Q: The target is a NUDIX hydrolase from Clostridium, possibly one domain of it, and the binder is a 64-residue minibinder.

Target: MELWDAYNEKEIKVGIDLIRGEKIDEGLFHAVVVIIVCHEDGTYLLMQRDWNKSKFPGLWEAGASGCVLKSESFLEAAKRELLEETGIVSEEPKLIYSIINAEVNAFFKVFLCTCNIDKNNIVLPKGETIDFRWVSSKELINFIDSEYFINPSPKELKQYVMSNQ

Starting binder: VIDLDDVRQSIIRFSYLVRKFGHRDPEAQRLARKLAREVKDHPDFQGVVNNAEWVLSPDAVEQW

Predicted starting complex, target first:
């Protein structure tokens, strides 16, 4: 049973526990972190989700993502998910934008991790990720609308990448 | 014998339809039934089976 803190639409905790997979009352939200990874050479990391994942198996995402756990800060969740899904350690990924989506009772905190790691040093933890690729901003922009790609806010991601070419 | 290429394409299409049209989309429902049947015992697709069965349930909710 995975627990989340509940937030109101202003991202303030409301002292209620949410349970993953259960209906969330209108006006309550859980938080999701998304970590976009960009290398200092201007390429973006794509990770392929393991086919054994319960959500979006086999799809590609830009970097890492996951739900914020009960009693976890957004920054803690971003660092944890990034490490768990890619092996990348980042001390301070930077929040770049936020999205709220009432249809899924969630808000999304999108972080940027800029790195200069050896691009072959991506970890593919069993059960989390099965492949990776580094792609140019142009390649990413063209891939965002593909049915093989998953992101909670593809329009905003595309806008961000286009503005930072 | 399971055609893994067909299964993987069905998974991708299923995921897309749920995202774009929601759980109740008739083709998403059809693909959920197909996947739950075809790979229910396959060790590499347990997450897919669980999600397909959840989507088919009357209590399914949209959740990220």
């Amino acid at each position: 049973m995975e627990l989340w803190d509940a937030y109101n639409e202003k991202e303030i905790k409301v002292g209620i526990d949410l349970i993953r997979g259960e209906k969330i009352d209108e006006g309550l939200f859980h938080a999701v972190v998304v970590i976009i990874v960009c290398h200092e050479d201007g390429t973006y990391l794509l990770m392929q989700r393991d086919w054994n994942k319960s959500k979006f198996p086999g799809l590609w995402e830009a970097g890492a993502s996951g739900c914020v756990l009960k009693s976890e800060s957004f920054l803690e969740a971003a660092k944890r998910e990034l490490l768990e899904e890619t092996g990348i350690v980042s001390e301070e990924p930077k929040l770049i934008y936020s999205i709220i989506n009432a249809e899924v009772n969630a808000f999304f905190k999108v972080f940027l991790c800029t790195c200069n790691i050896d691009k072959n040093n991506i970890v593919l933890p069993k059960g989390e990720t099965i492949d990776f690729r580094w792609v140019s901003s142009k390649e990413l922009i063209n891939f965002i609308d593909s049915e093989y790609f998953i992101n909670p806010s593809p329009k905003e991601l595309k806008q961000y990448v286009m503005s930072n070419q | 014998v399971i055609d893994l290429d067909d299964v993987r394409q069905s998974i991708i299409r299923f995921s897309y339809l749920v995202r774009k049209f929601g759980h109740r989309d008739p083709e998403a429902q059809r693909l959920a039934r197909k996947l739950a049947r075809e790979v229910k015992d396959h060790p590499d697709f347990q997450g897919v089976v669980n999600n397909a069965e959840w989507v088919l349930s009357p209590d399914a909710v949209e959740q990220w």

Where is the site?

A: It is mostly loops, with the target's hydrophobic W51, F56, P57 and I150 alongside its polar N52 and acidic E147. All structures and binding effects here are model predictions, so experiments might show otherwise.

Q: Would editing the binder from R to L at position 13, G to D at 47 and W to I at 64 strengthen its grip? R13 salt-bridges target E147, G47 grazes target N52 to S54, and W64 nestles among target V32, F56, F108 and I150 to P152.

A: No, the predicted grip weakens greatly. No reliable pose emerges, though losing both a salt bridge and a large ring plausibly hurts.

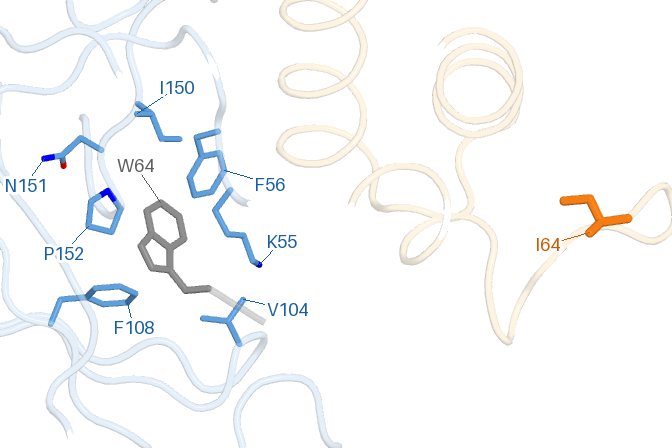
W to I at position 64, overlaid on the earlier pose near target F56 and F108, with the old side chain gray, the new orange and target residues blue. Only one of the repeated predictions is pictured each time, with dashes for its possible hydrogen bonds; the text counts only contacts that most of the models share.

Q: How would G to D at position 47 with W to Y at 64 change those same interactions?

A: They are predicted to weaken. D47 meets target N52, while Y64 gains target V104 but loses I150 and N151, suggesting a smaller ring covers this patch less well.

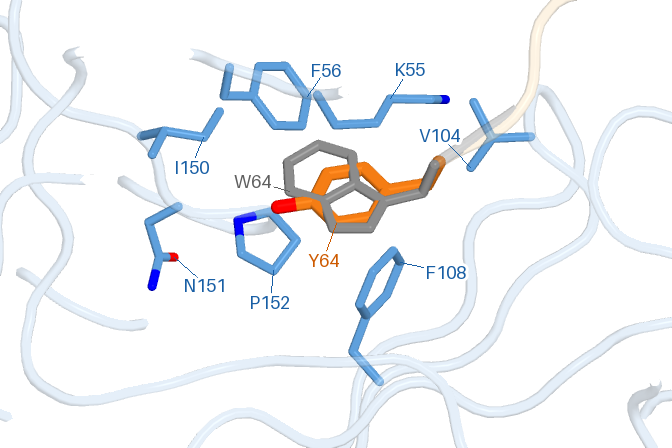
W to Y at position 64, near target F56, F108 and I150.

Q: Do R to Y at position 8, I to M at 11 and D to N at 44 raise, lower or preserve binding? In helix 1, R8 and I11 lean on target W51, I11 also on P57; loop residue D44 grazes target W51 and N52.

A: They lower predicted binding sharply. Y8 and M11 keep their partners, and binder F45 leaves target W51, which hardly explains so large a drop.

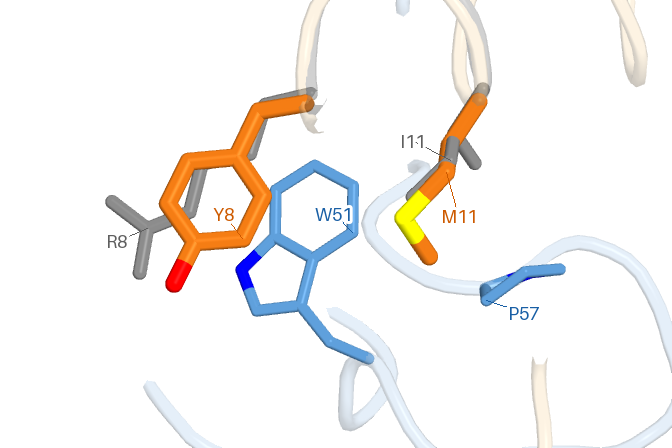
I to M at position 11 and R to Y at 8, beside target W51 and P57.

Q: Would G to S at position 47, in helix 3, and E to M at 62 strengthen the grip? Both old residues only skim the target, E62 at E103 and V104.

A: Yes, predicted binding strengthens, and this mutant becomes the running best. S47 hydrogen-bonds to target N52's backbone, perhaps steadying that loop, while M62 stays peripheral. Neither edit can claim sole credit.

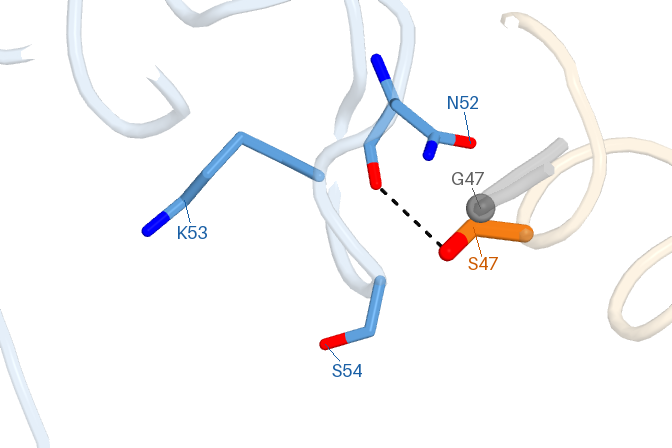
G to S at position 47, beside target N52, K53 and S54.

Q: How would R to L at position 8 and I to H at 12 change the interaction? Both touch target W51, and I12 also meets G58, L59, E147 and Y148.

A: It is expected to weaken greatly, with no dependable pose. Polar histidine may suit that largely hydrophobic patch poorly.

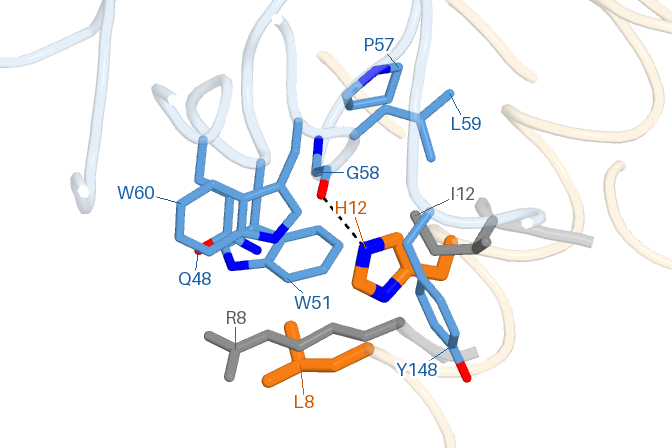
I to H at position 12 and R to L at 8, near target W51, L59 and Y148.

Q: Do R to K at position 8, against target W51, and N to E at 50, which lacks lasting contact, raise, lower or preserve binding?

A: They preserve it in the model. K8 still lies against target W51, probably because lysine offers a similar long, positive side chain, and E50 remains unengaged.

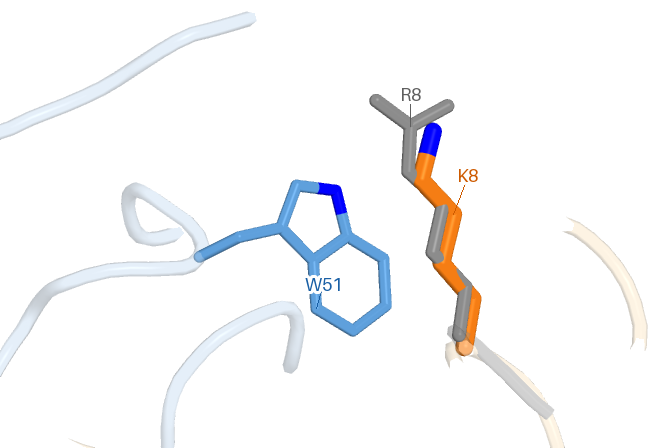
R to K at position 8, beside target W51.

Q: Would I to M at position 12 and R to N at 19 tighten the grip? I12 occupies the patch around target L59, and R19, further along helix 1, rests on target F56 and I150.

A: No, the computed grip weakens. M12 loses target E147; N19 keeps both partners but, being shorter, may cover them less well.

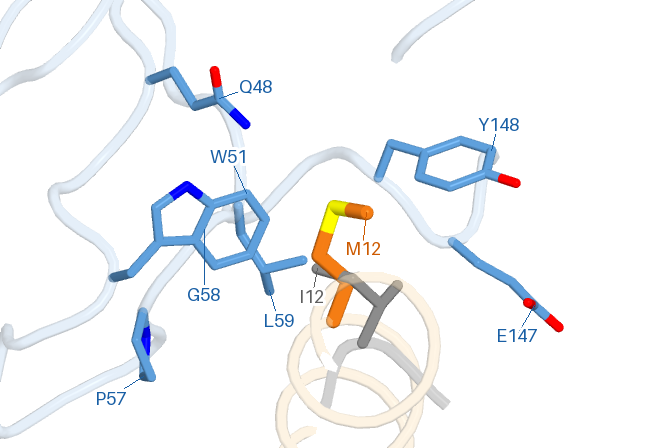
I to M at position 12, near target W51, L59 and E147.

Q: How would R to K at position 8 with D to E at 44, both near target W51, change the interaction?

A: Predicted binding stays about level. Both edits conserve charge and partners, and an extra hydrogen bond from binder S47 to target N52 brings no evident gain.

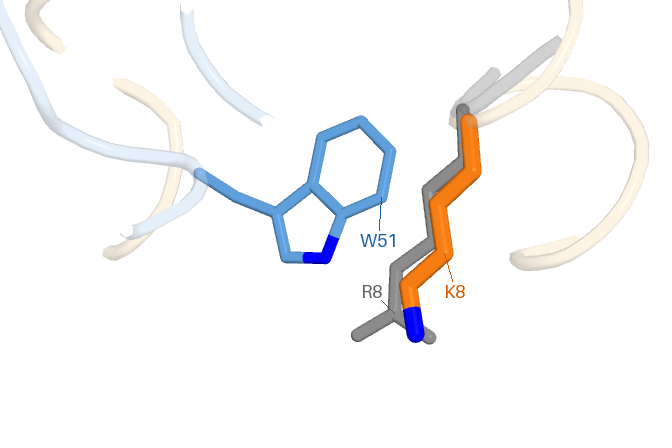
R to K at position 8, with target W51.

Q: Do R to V at position 19, on target F56 and I150, and D to S at the peripheral position 44 raise, lower or preserve binding?

A: They lower modelled binding greatly. Their partners persist, but binder I12 loses target G58, and binder N51 its hydrogen bond to target S54. Short, branched valine may also suit the helix poorly.

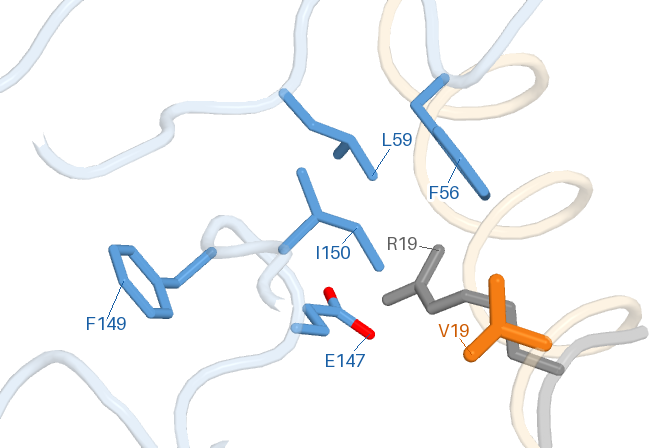
R to V at position 19, near target F56 and I150.

Q: Would I to W at position 11 and N to T at 51 strengthen the grip? I11 touches target W51 and P57, and binder N51 bonds to target S54's backbone.

A: No, it is predicted to weaken. W11 adds target F56 and a hydrogen bond to P57's backbone, but T51 disengages and binder R19 loses target F56. The bulky ring may displace its neighbours.

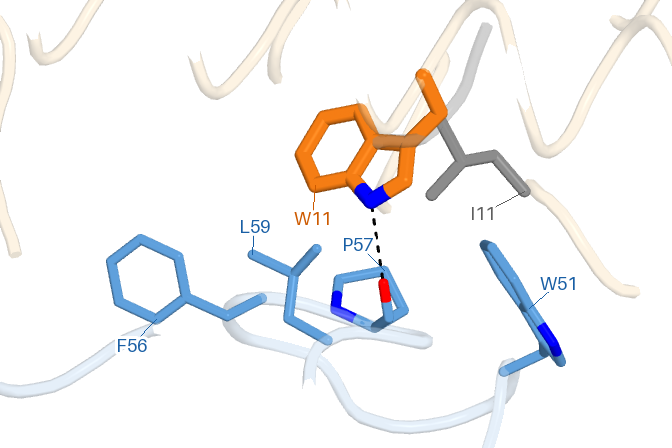
I to W at position 11, near target W51, F56 and P57.

Q: How would R to A at position 13 and S to D at 47 change the interaction? R13 pairs with target E147, and S47 bonds to target N52.

A: The model has it weakening greatly. The salt bridge goes, as does binder Q9's hydrogen bond to target Y148. D47 still touches target N52 but lacks serine's hydroxyl donor, so both edits may contribute.

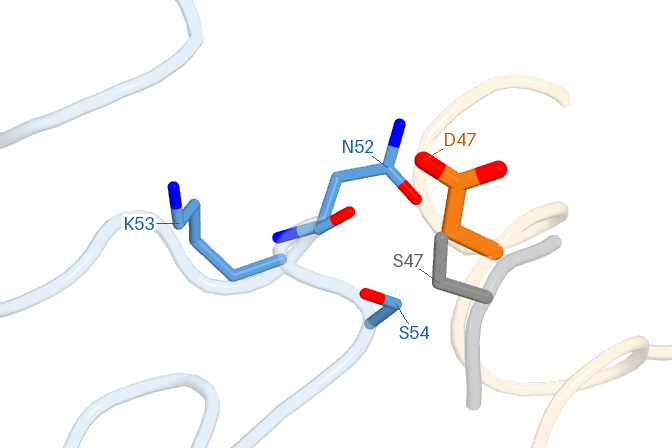
S to D at position 47, beside target N52 and S54.

Q: Do R to Y at position 19, on target F56 and I150, and S to G at 47, on target N52, raise, lower or preserve binding?

A: They raise predicted binding, giving a new running best. Y19 keeps both partners and hydrogen-bonds to target N151's backbone, G47 retains a backbone bond to target N52, and binder S15 gains target F56 and P57. Tyrosine's ring and hydroxyl probably suit this spot, though its effect isn't isolated.

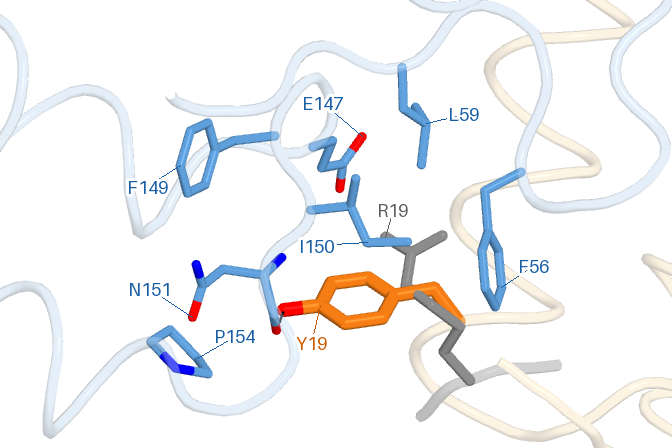
R to Y at position 19, near target F56, I150 and N151.

Q: Would S to F at position 15 and G to H at 47 strengthen the grip? S15 touches target F56, P57 and L59, bonding to P57's backbone; G47 bonds to target N52.

A: No, computed binding falls steeply. F15 loses the hydrogen bond and target L59. H47 bonds to target W51's backbone, but binder D44 and F45 lose contacts, suggesting crowding.

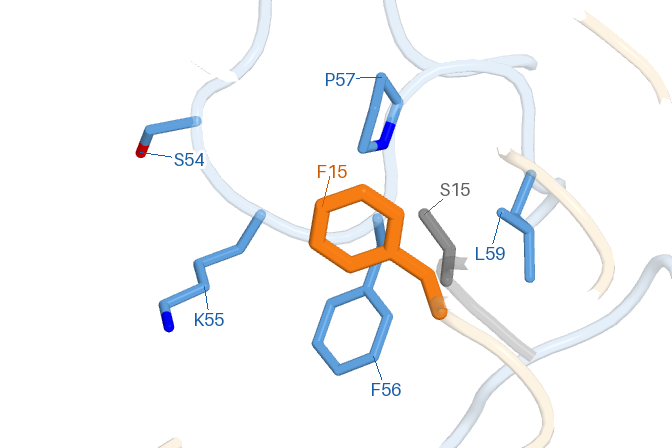
S to F at position 15, near target F56, P57 and L59.

Q: How would R to K at position 8, E to L at 38 and W to E at 54 change the interaction? R8 touches target W51, binder W54 touches target G21, and E38, in helix 2, has no regular partner.

A: Little change is predicted. K8 and L38 behave as before, while E54 salt-bridges target K55, perhaps offsetting the lost ring contact.

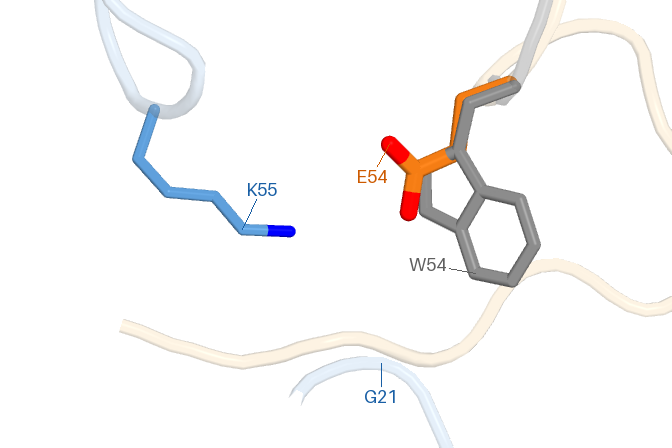
W to E at position 54, near target G21 and K55.

Q: Do R to K at position 8, S to T at 10 and M to D at 62 raise, lower or preserve binding? R8 meets target W51, S10 nothing consistently, and M62 brushes target E103 and V104.

A: They raise it in the model, and this mutant becomes the running best. The edited positions keep their contacts, and binder W64 gains target V104. The contacts don't clearly explain the improvement.

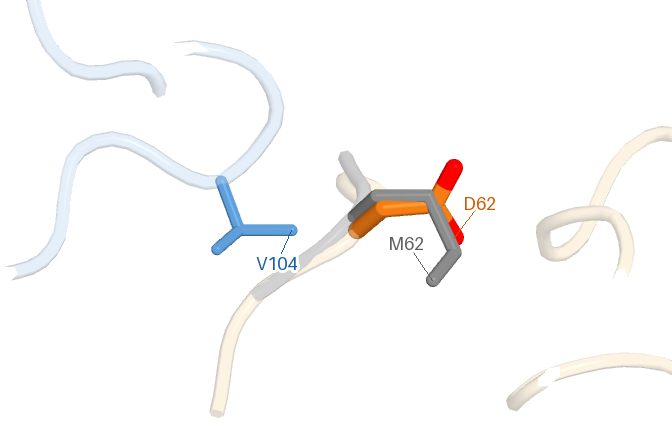
M to D at position 62, near target V104.

Q: Would K to V at position 8, Y to I at 19 and V to G at 61 strengthen the grip? K8 touches target W51, Y19 target F56, I150 and N151, and V61 target G21 and K23.

A: No, the predicted grip is far weaker. V8 stays on target W51, but I19 cannot make the bond to target N151 and G61 loses contact, probably compounding the damage.

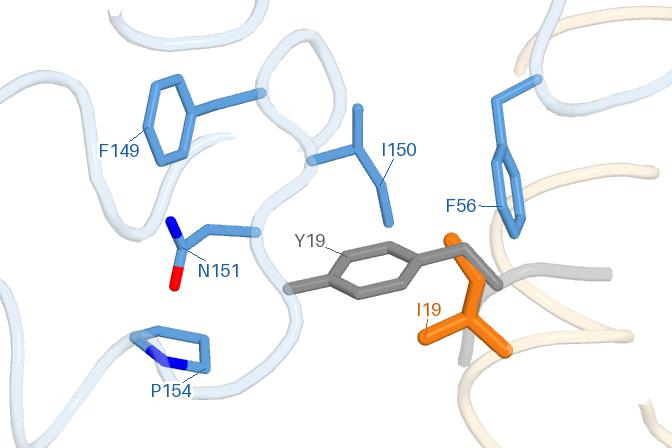
Y to I at position 19, near target F56, I150 and N151.

Q: How would I to P at position 11, G to S at 47 and W to F at 64 change the interaction? I11 meets target W51 and P57, G47 target N52, and W64 the patch around target F108.

A: It is expected to weaken greatly. S47 bonds to the target backbone at N52 and K53, but P11 only skims target W51, and F64 loses target V104, I150 and N151. Proline may also distort helix 1.

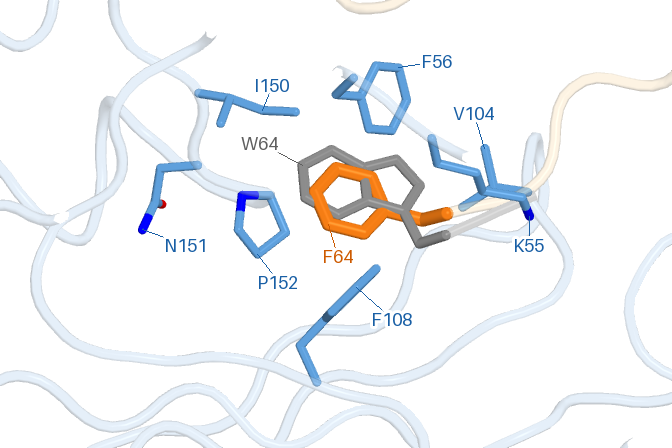
W to F at position 64, near target F56, F108 and I150.

Q: Which design is best overall?

A: The one carrying R to K at position 8, S to T at 10, R to Y at 19 and E to D at 62, predicted to bind far better than the start.

Its sequence: VIDLDDVKQTIIRFSYLVYKFGHRDPEAQRLARKLAREVKDHPDFQGVVNNAEWVLSPDAVDQW

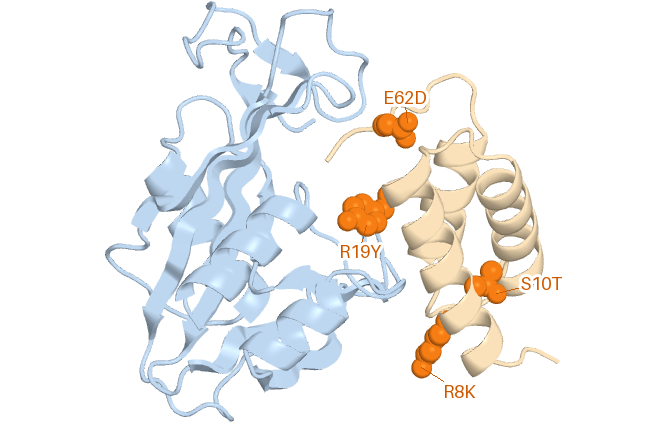
The whole final complex, target pale blue and binder pale orange, with side chains that differ from the start as orange spheres.

Q: What does this target want from a binder?

A: The predictions favor binder W64 and Y19 around target F56 and I150, I11 and I12 against target W51, and R13 opposite target E147. They favor lysine or arginine at binder position 8, and small residues where the binder meets target loops: serine at 15, glycine or serine at 47. Binder Q63 also hydrogen-bonds to the target, but no edit probes it.

Because edits come in groups, individual blame is uncertain. Still, the predictions argue against shrinking W64, removing R13's charge, replacing either isoleucine, short side chains at 19, bulk at 15, and aspartate or histidine at 47.